The target is a RelE family toxin of a type II toxin-antitoxin system, from Candidatus Nanohaloarchaeota archaeon SVXNc. Its site for the binder spans several strands, a charged loop and a helical stretch, with aromatic side chains lying among lysines and arginines.

Target sequence: MEIVVEPGAKQDLKEIEGPVRQTIGKAIENLAEDPLPENSYVIYLPDNTEIQVLKLQEEDRNSKLNHRVTYDIVENDHVRVYGVFSRQSGYQNIKQNTAKRVE

The binder is a helical miniprotein of 84 residues, with this starting sequence: SIEEFMRRHKKLFKKQLSEILSRIDNGETLIPENLVSNAQETLYQINNSIPEEDVIKLDSYFNKLYDGKKLTEDEVAVLRKHAQ

All structures here are computed, so every effect on binding is a prediction and not a measurement. Each design is made from the best design so far and compared with it.

## Position 67

What happens with D67Q, in the binder's third helix?

Predicted binding is about the same, and the starting design stays. D67 forms a salt bridge with target R87, which neutral glutamine cannot do. Q67 has no reliable modeled placement, but the outcome suggests that this charge pair is dispensable.

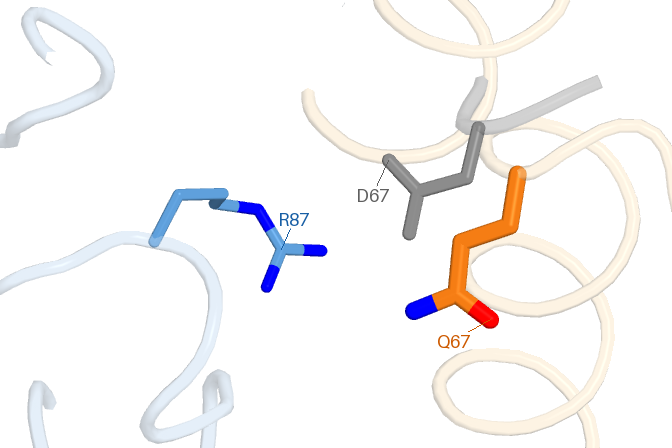
D67Q near target R87, with the old side chain gray, the new one orange and the target's residues blue. Each close-up shows one of several predicted models, with close polar atoms joined by dashes; the discussion ignores those that don't recur across predictions.

## Position 33

How does E33V, in the binder's second helix, affect binding?

The design is predicted to bind better and becomes the best so far. E33 lies against target E59 and R61, with a salt bridge to R61 and a hydrogen bond to its backbone. Valine keeps only the packing, while binder N34 gains packing and a hydrogen bond with E59. Removing a negative charge beside E59 may outweigh the lost bonds.

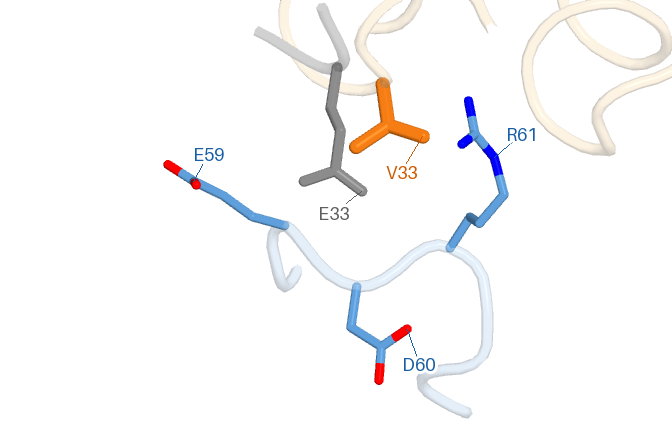
E33V beside target E59, D60 and R61.

## Position 38

What does the longer amide of N38Q do in the second helix?

It is predicted to be harmless but no help, so N38 stays. Asparagine forms a hydrogen bond with target K55, whereas glutamine only grazes that lysine. The bond appears to contribute little.

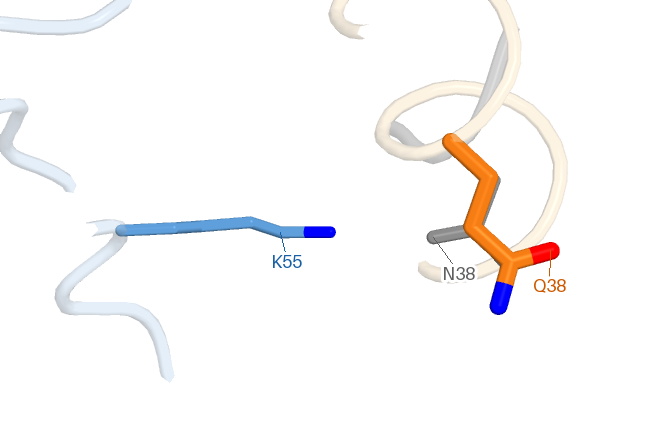
N38Q beside target K55.

## Position 56

How does the binder fare with I56T in its third helix?

Predicted binding hardly changes, and the substitution is not kept. I56 rests against target Q92, but the smaller, more polar threonine finds no lasting contact. Binder M6 also leaves target Y44, and binder N48 trades a hydrogen bond with target N48 for one with K95.

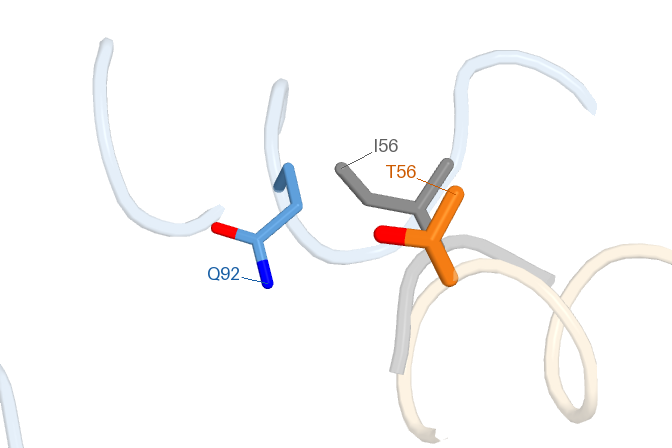
I56T beside target Q92.

## Positions 31, 37 and 38

What follows from I31K+S37R+N38W, in the second helix and the loop before it?

This design is predicted to bind far worse and is set aside. Beforehand, the backbone of binder I31 hydrogen-bonds to target R61, binder S37 to K55 and Q57, and binder N38 to K55. The new residues cannot be placed with confidence. Added bulk and positive charge may suit this basic surface poorly, but no single substitution can be blamed.

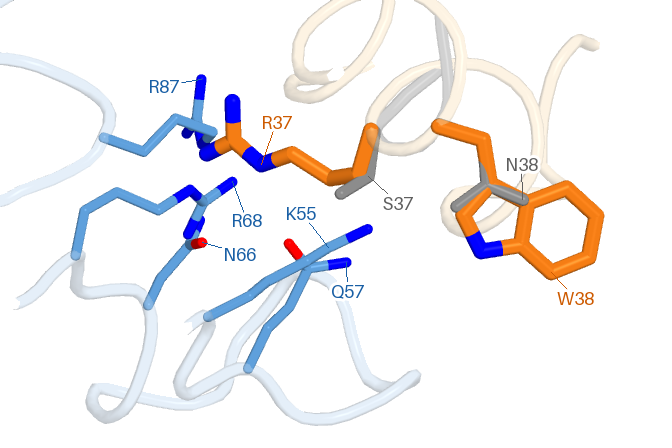
S37R and N38W laid onto the earlier design's pose, with target K55, Q57, N66, R68 and R87.

## Positions 45, 48 and 52

What is the effect of Q45H+N48L+E52Q, running from the second helix through a loop into the third?

The combination is predicted to be harmful and is dropped. Binder Q45 and N48 hydrogen-bond to the target backbone at V42 and L45 respectively, and binder E52 bonds to target Q92. Leucine's side chain cannot form such bonds, but the new arrangement is uncertain and the cause of the decline is unresolved.

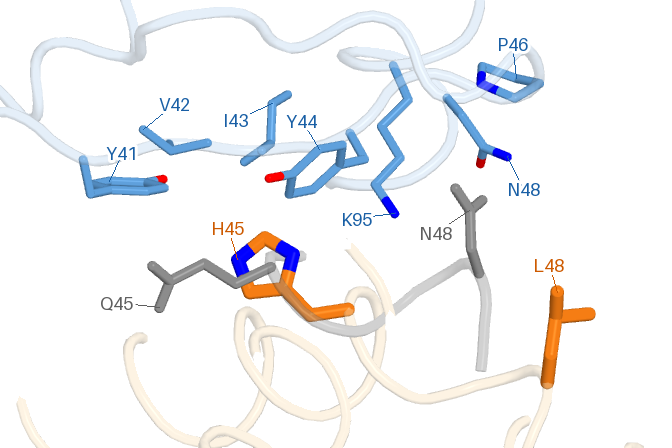
Q45H and N48L near target Y41, V42, Y44, N48 and K95.

## Position 47

How does shortening a second-helix side chain with N47S turn out?

The design is predicted to bind far better, and S47 is carried forward. N47 hydrogen-bonds to target Y91 and the backbone of target Y44. Serine gives up those bonds, still lies against Y91 and bonds to target K95, as binder N48 now does too. Engaging this lysine may account for the gain.

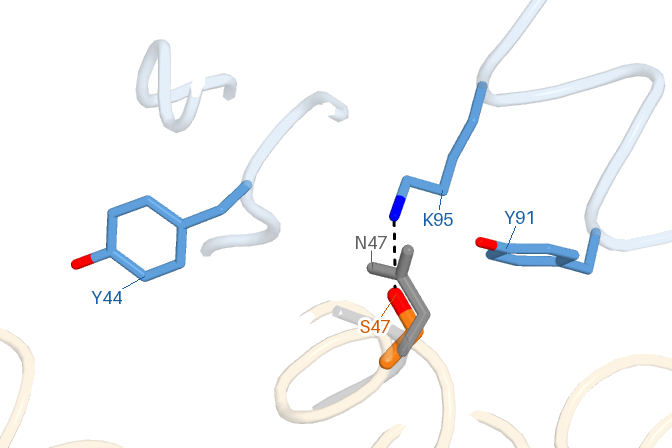
N47S among target Y44, Y91 and K95.

## Positions 5, 56 and 66

What happens when F5L+I56L+Y66L puts leucines in the first and third helices?

Predicted binding stays about level, and none is kept. L5 loses phenylalanine's contact with target Y44, and L56 only brushes target Y91 and Q92. L66 retains the backbone bond to target R61 and packing with R87, but not the bond to N66. Binder S37 also loses its hydrogen bonds. New contacts from binder V33 to Q57 and binder N63 to R87 may compensate.

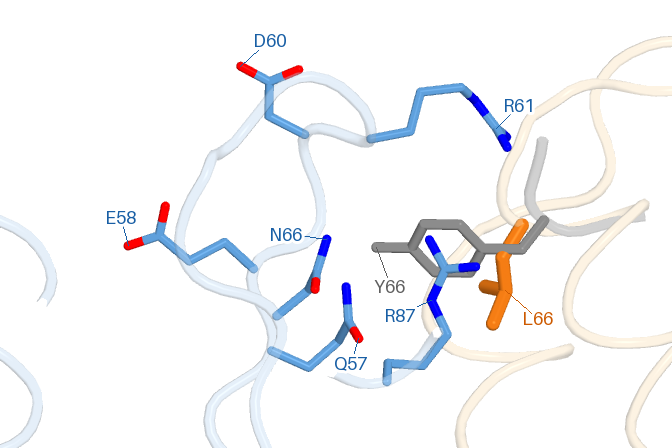
Y66L with the surrounding target residues, including R61, N66 and R87.

## Position 45

What comes of Q45E, which exchanges an amide for an acid in the second helix?

It is predicted to be very harmful, so Q45 stays. Glutamate still touches target Y41 but loses the hydrogen bond to the V42 backbone. A likely reason is that glutamine can donate a hydrogen to a backbone carbonyl and charged glutamate cannot. Binder I2 and F5 also lose their packing against target Y44.

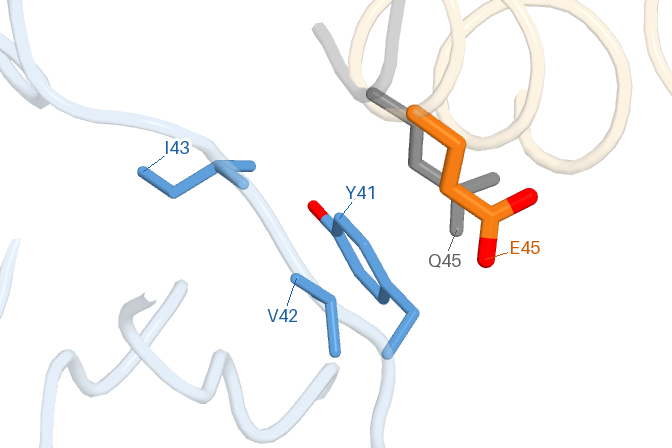
Q45E beside target Y41, V42 and I43.

## Position 41

Does the length of an acid matter in E41D, in the second helix?

Yes, the design is predicted to bind far better and is now the best so far. E41 touches target Y41 and forms a salt bridge with K55. Aspartate keeps both, and adds a hydrogen bond to Y41, packing with K55 and a salt bridge with target R68. The shorter side chain seems to hold the same charge where these partners can share it.

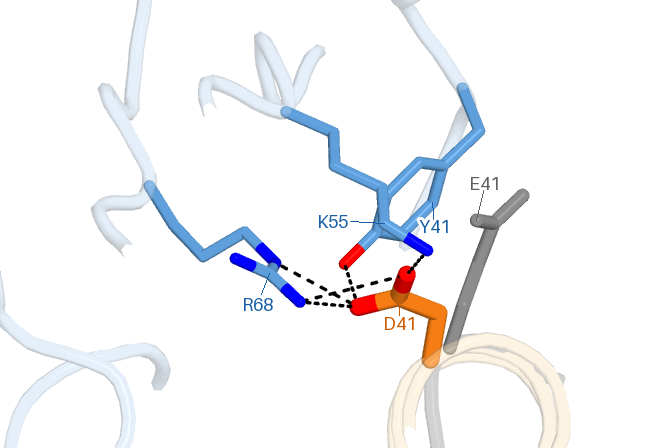
E41D among target Y41, K55 and R68.

## Position 34

What does N34H do, early in the second helix?

The substitution is predicted to be neutral and is not adopted. N34 packs against target E59 and hydrogen-bonds to it, while histidine scarcely reaches it. Binder Q40 gains contact with target R87, so the loss may be either minor or offset.

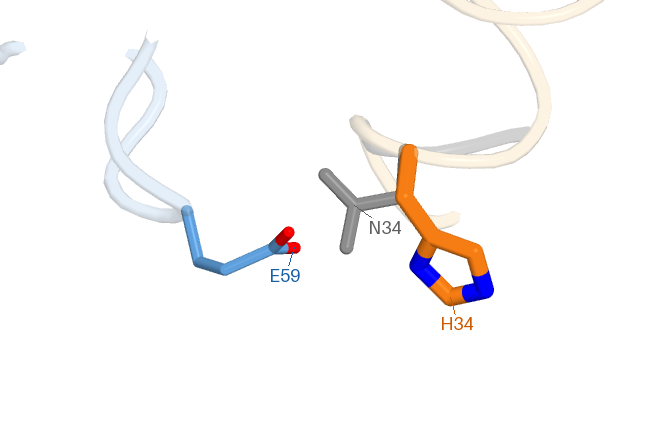
N34H beside target E59.

## Position 48

How does the binder respond to N48H, in the loop after its second helix?

It is predicted to bind worse, and asparagine stays. Histidine preserves the hydrogen bonds to target N48 and the L45 backbone and adds packing with target Y44 and P46, but loses the bond to K95. The ring may fit this polar junction less well than a small amide, despite the added packing.

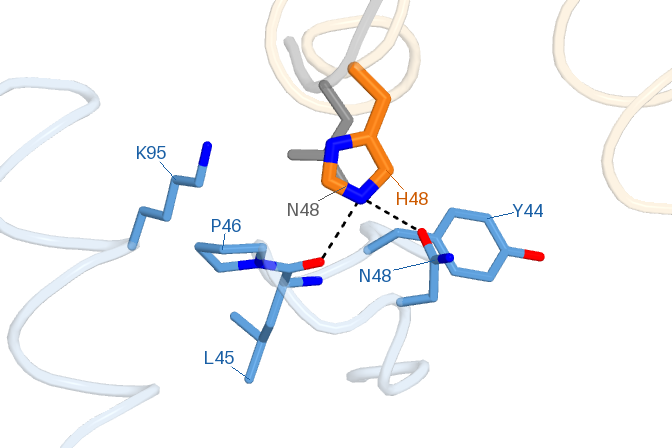
N48H among target Y44, L45, P46, N48 and K95.

## Positions 44, 56 and 65

What is the result of Y44L+I56T+L65Q, across the second and third helices?

The set is predicted to be helpful, and all three substitutions are carried forward. Binder Y44 lies against target G90, Y91 and I94; leucine leaves G90 and adds I43 and K95. T56 gives up packing with target Y91 and just skims Q92, while Q65 keeps the backbone bond to target R61. A better nonpolar fit at position 44 is plausible, but this design does not isolate it.

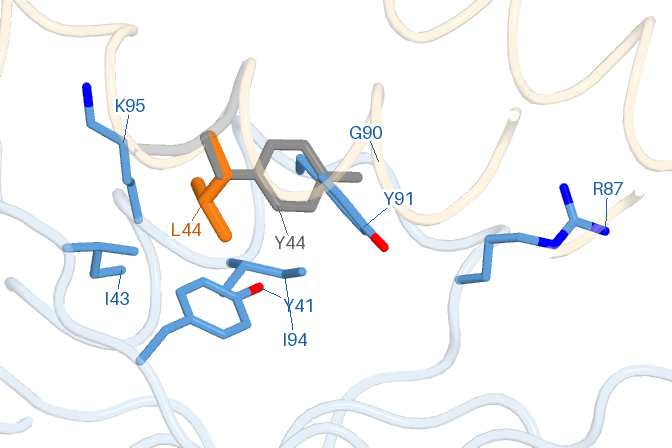
Y44L with nearby target residues, including I43, G90, Y91, I94 and K95.

## Position 41 again

With those changes in place, what does D41E do?

The design is predicted to bind worse, so D41 remains. Glutamate keeps the salt bridge to target K55 but loses the one to R68, along with the hydrogen bond to Y41. This supports the inference that the acid's reach matters as well as its charge.

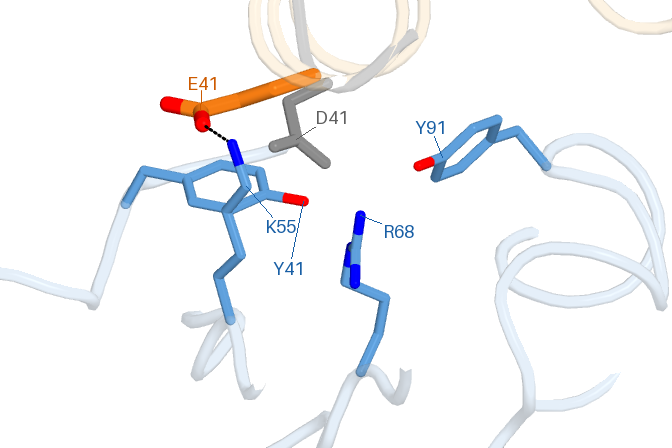
D41E near target Y41, K55, R68 and Y91.

## Positions 47, 48 and 66

How does S47Y+N48D+Y66H compare with the best design so far?

Predicted binding is much the same, and the set is not kept. Y47 replaces serine's hydrogen bond to target K95 with packing against Y91 and K95 and a bond to the backbone of target Y44. D48 has no stable contact, and H66 retains only its backbone bond to target R61. The tyrosine's gains may balance those losses.

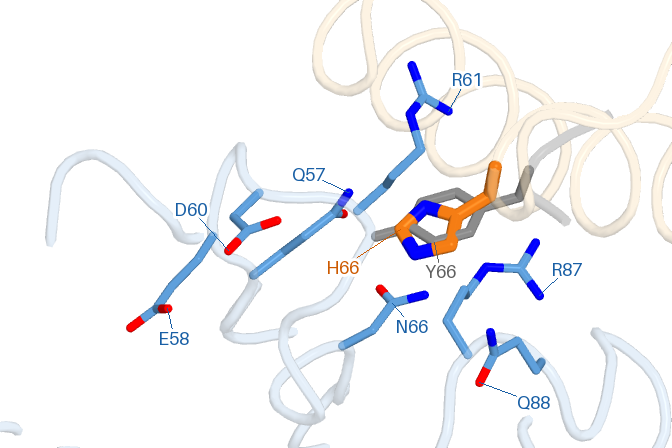
Y66H with the surrounding target residues, including R61, N66 and R87.

## Position 44

What happens when L44F returns an aromatic ring to this spot in the second helix?

It is predicted to be harmless, without a gain, so L44 stays. Phenylalanine touches target I43, Y91, I94 and K95, as leucine does, and also reaches Y41. The patch seems to accept either hydrophobic shape.

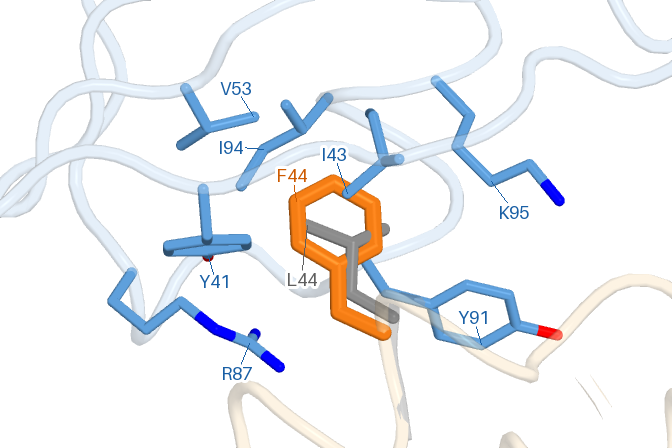
L44F with nearby target residues, including Y41, I43, Y91, I94 and K95.

## Position 37

What does S37N change in the second helix?

Predicted binding is essentially unchanged, and serine stays. S37 hydrogen-bonds to target K55 and Q57. Asparagine loses the K55 bond but both bonds to and rests against Q57, apparently an even exchange.

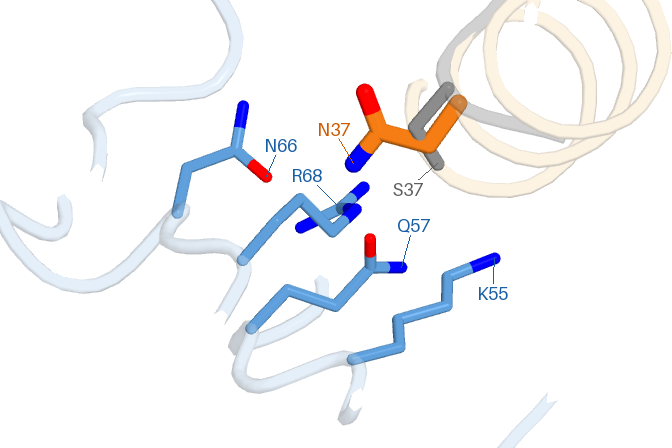
S37N near target K55, Q57, N66 and R68.

## What this target wants

The best design overall carries E33V+E41D+Y44L+N47S+I56T+L65Q. It is predicted to bind far better than the start, and its interface is modeled with confidence.

Its sequence: SIEEFMRRHKKLFKKQLSEILSRIDNGETLIPVNLVSNAQDTLLQISNSIPEEDVTKLDSYFNKQYDGKKLTEDEVAVLRKHAQ

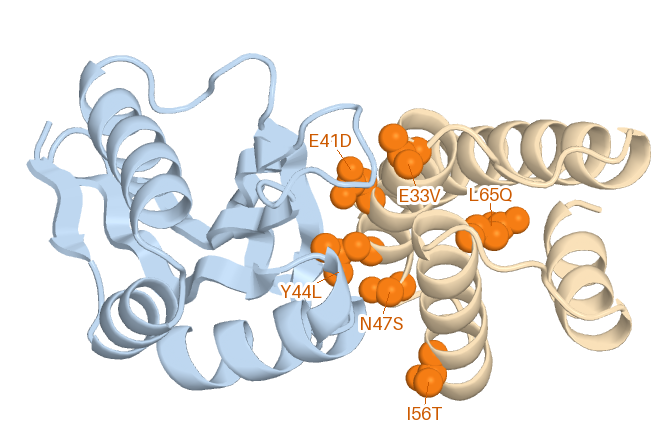
The final complex, with the target pale blue, the binder pale orange and side chains that differ from the start as orange spheres.

The predictions favor an interface carried by the binder's second helix and the loop after it. The strongest preferences are aspartate at 41, facing target Y41, K55 and R68; glutamine at 45, bonding to the target's V42 backbone; and serine over asparagine at 47, beside target K95. They also favor valine over glutamate at 33, next to target E59, and asparagine over histidine at 48. At binder position 44, leucine and phenylalanine serve about equally against target I43, Y91 and I94.

Binder positions 34, 37, 38, 56 and 67 each tolerate the modest substitution tried alone, so a modeled contact need not be an essential one. The predictions argue against glutamate at 41 or 45, against combining bulk and positive charge near target K55 and R61, and against replacing the hydrogen-bonding residues at binder positions 45, 48 and 52 together.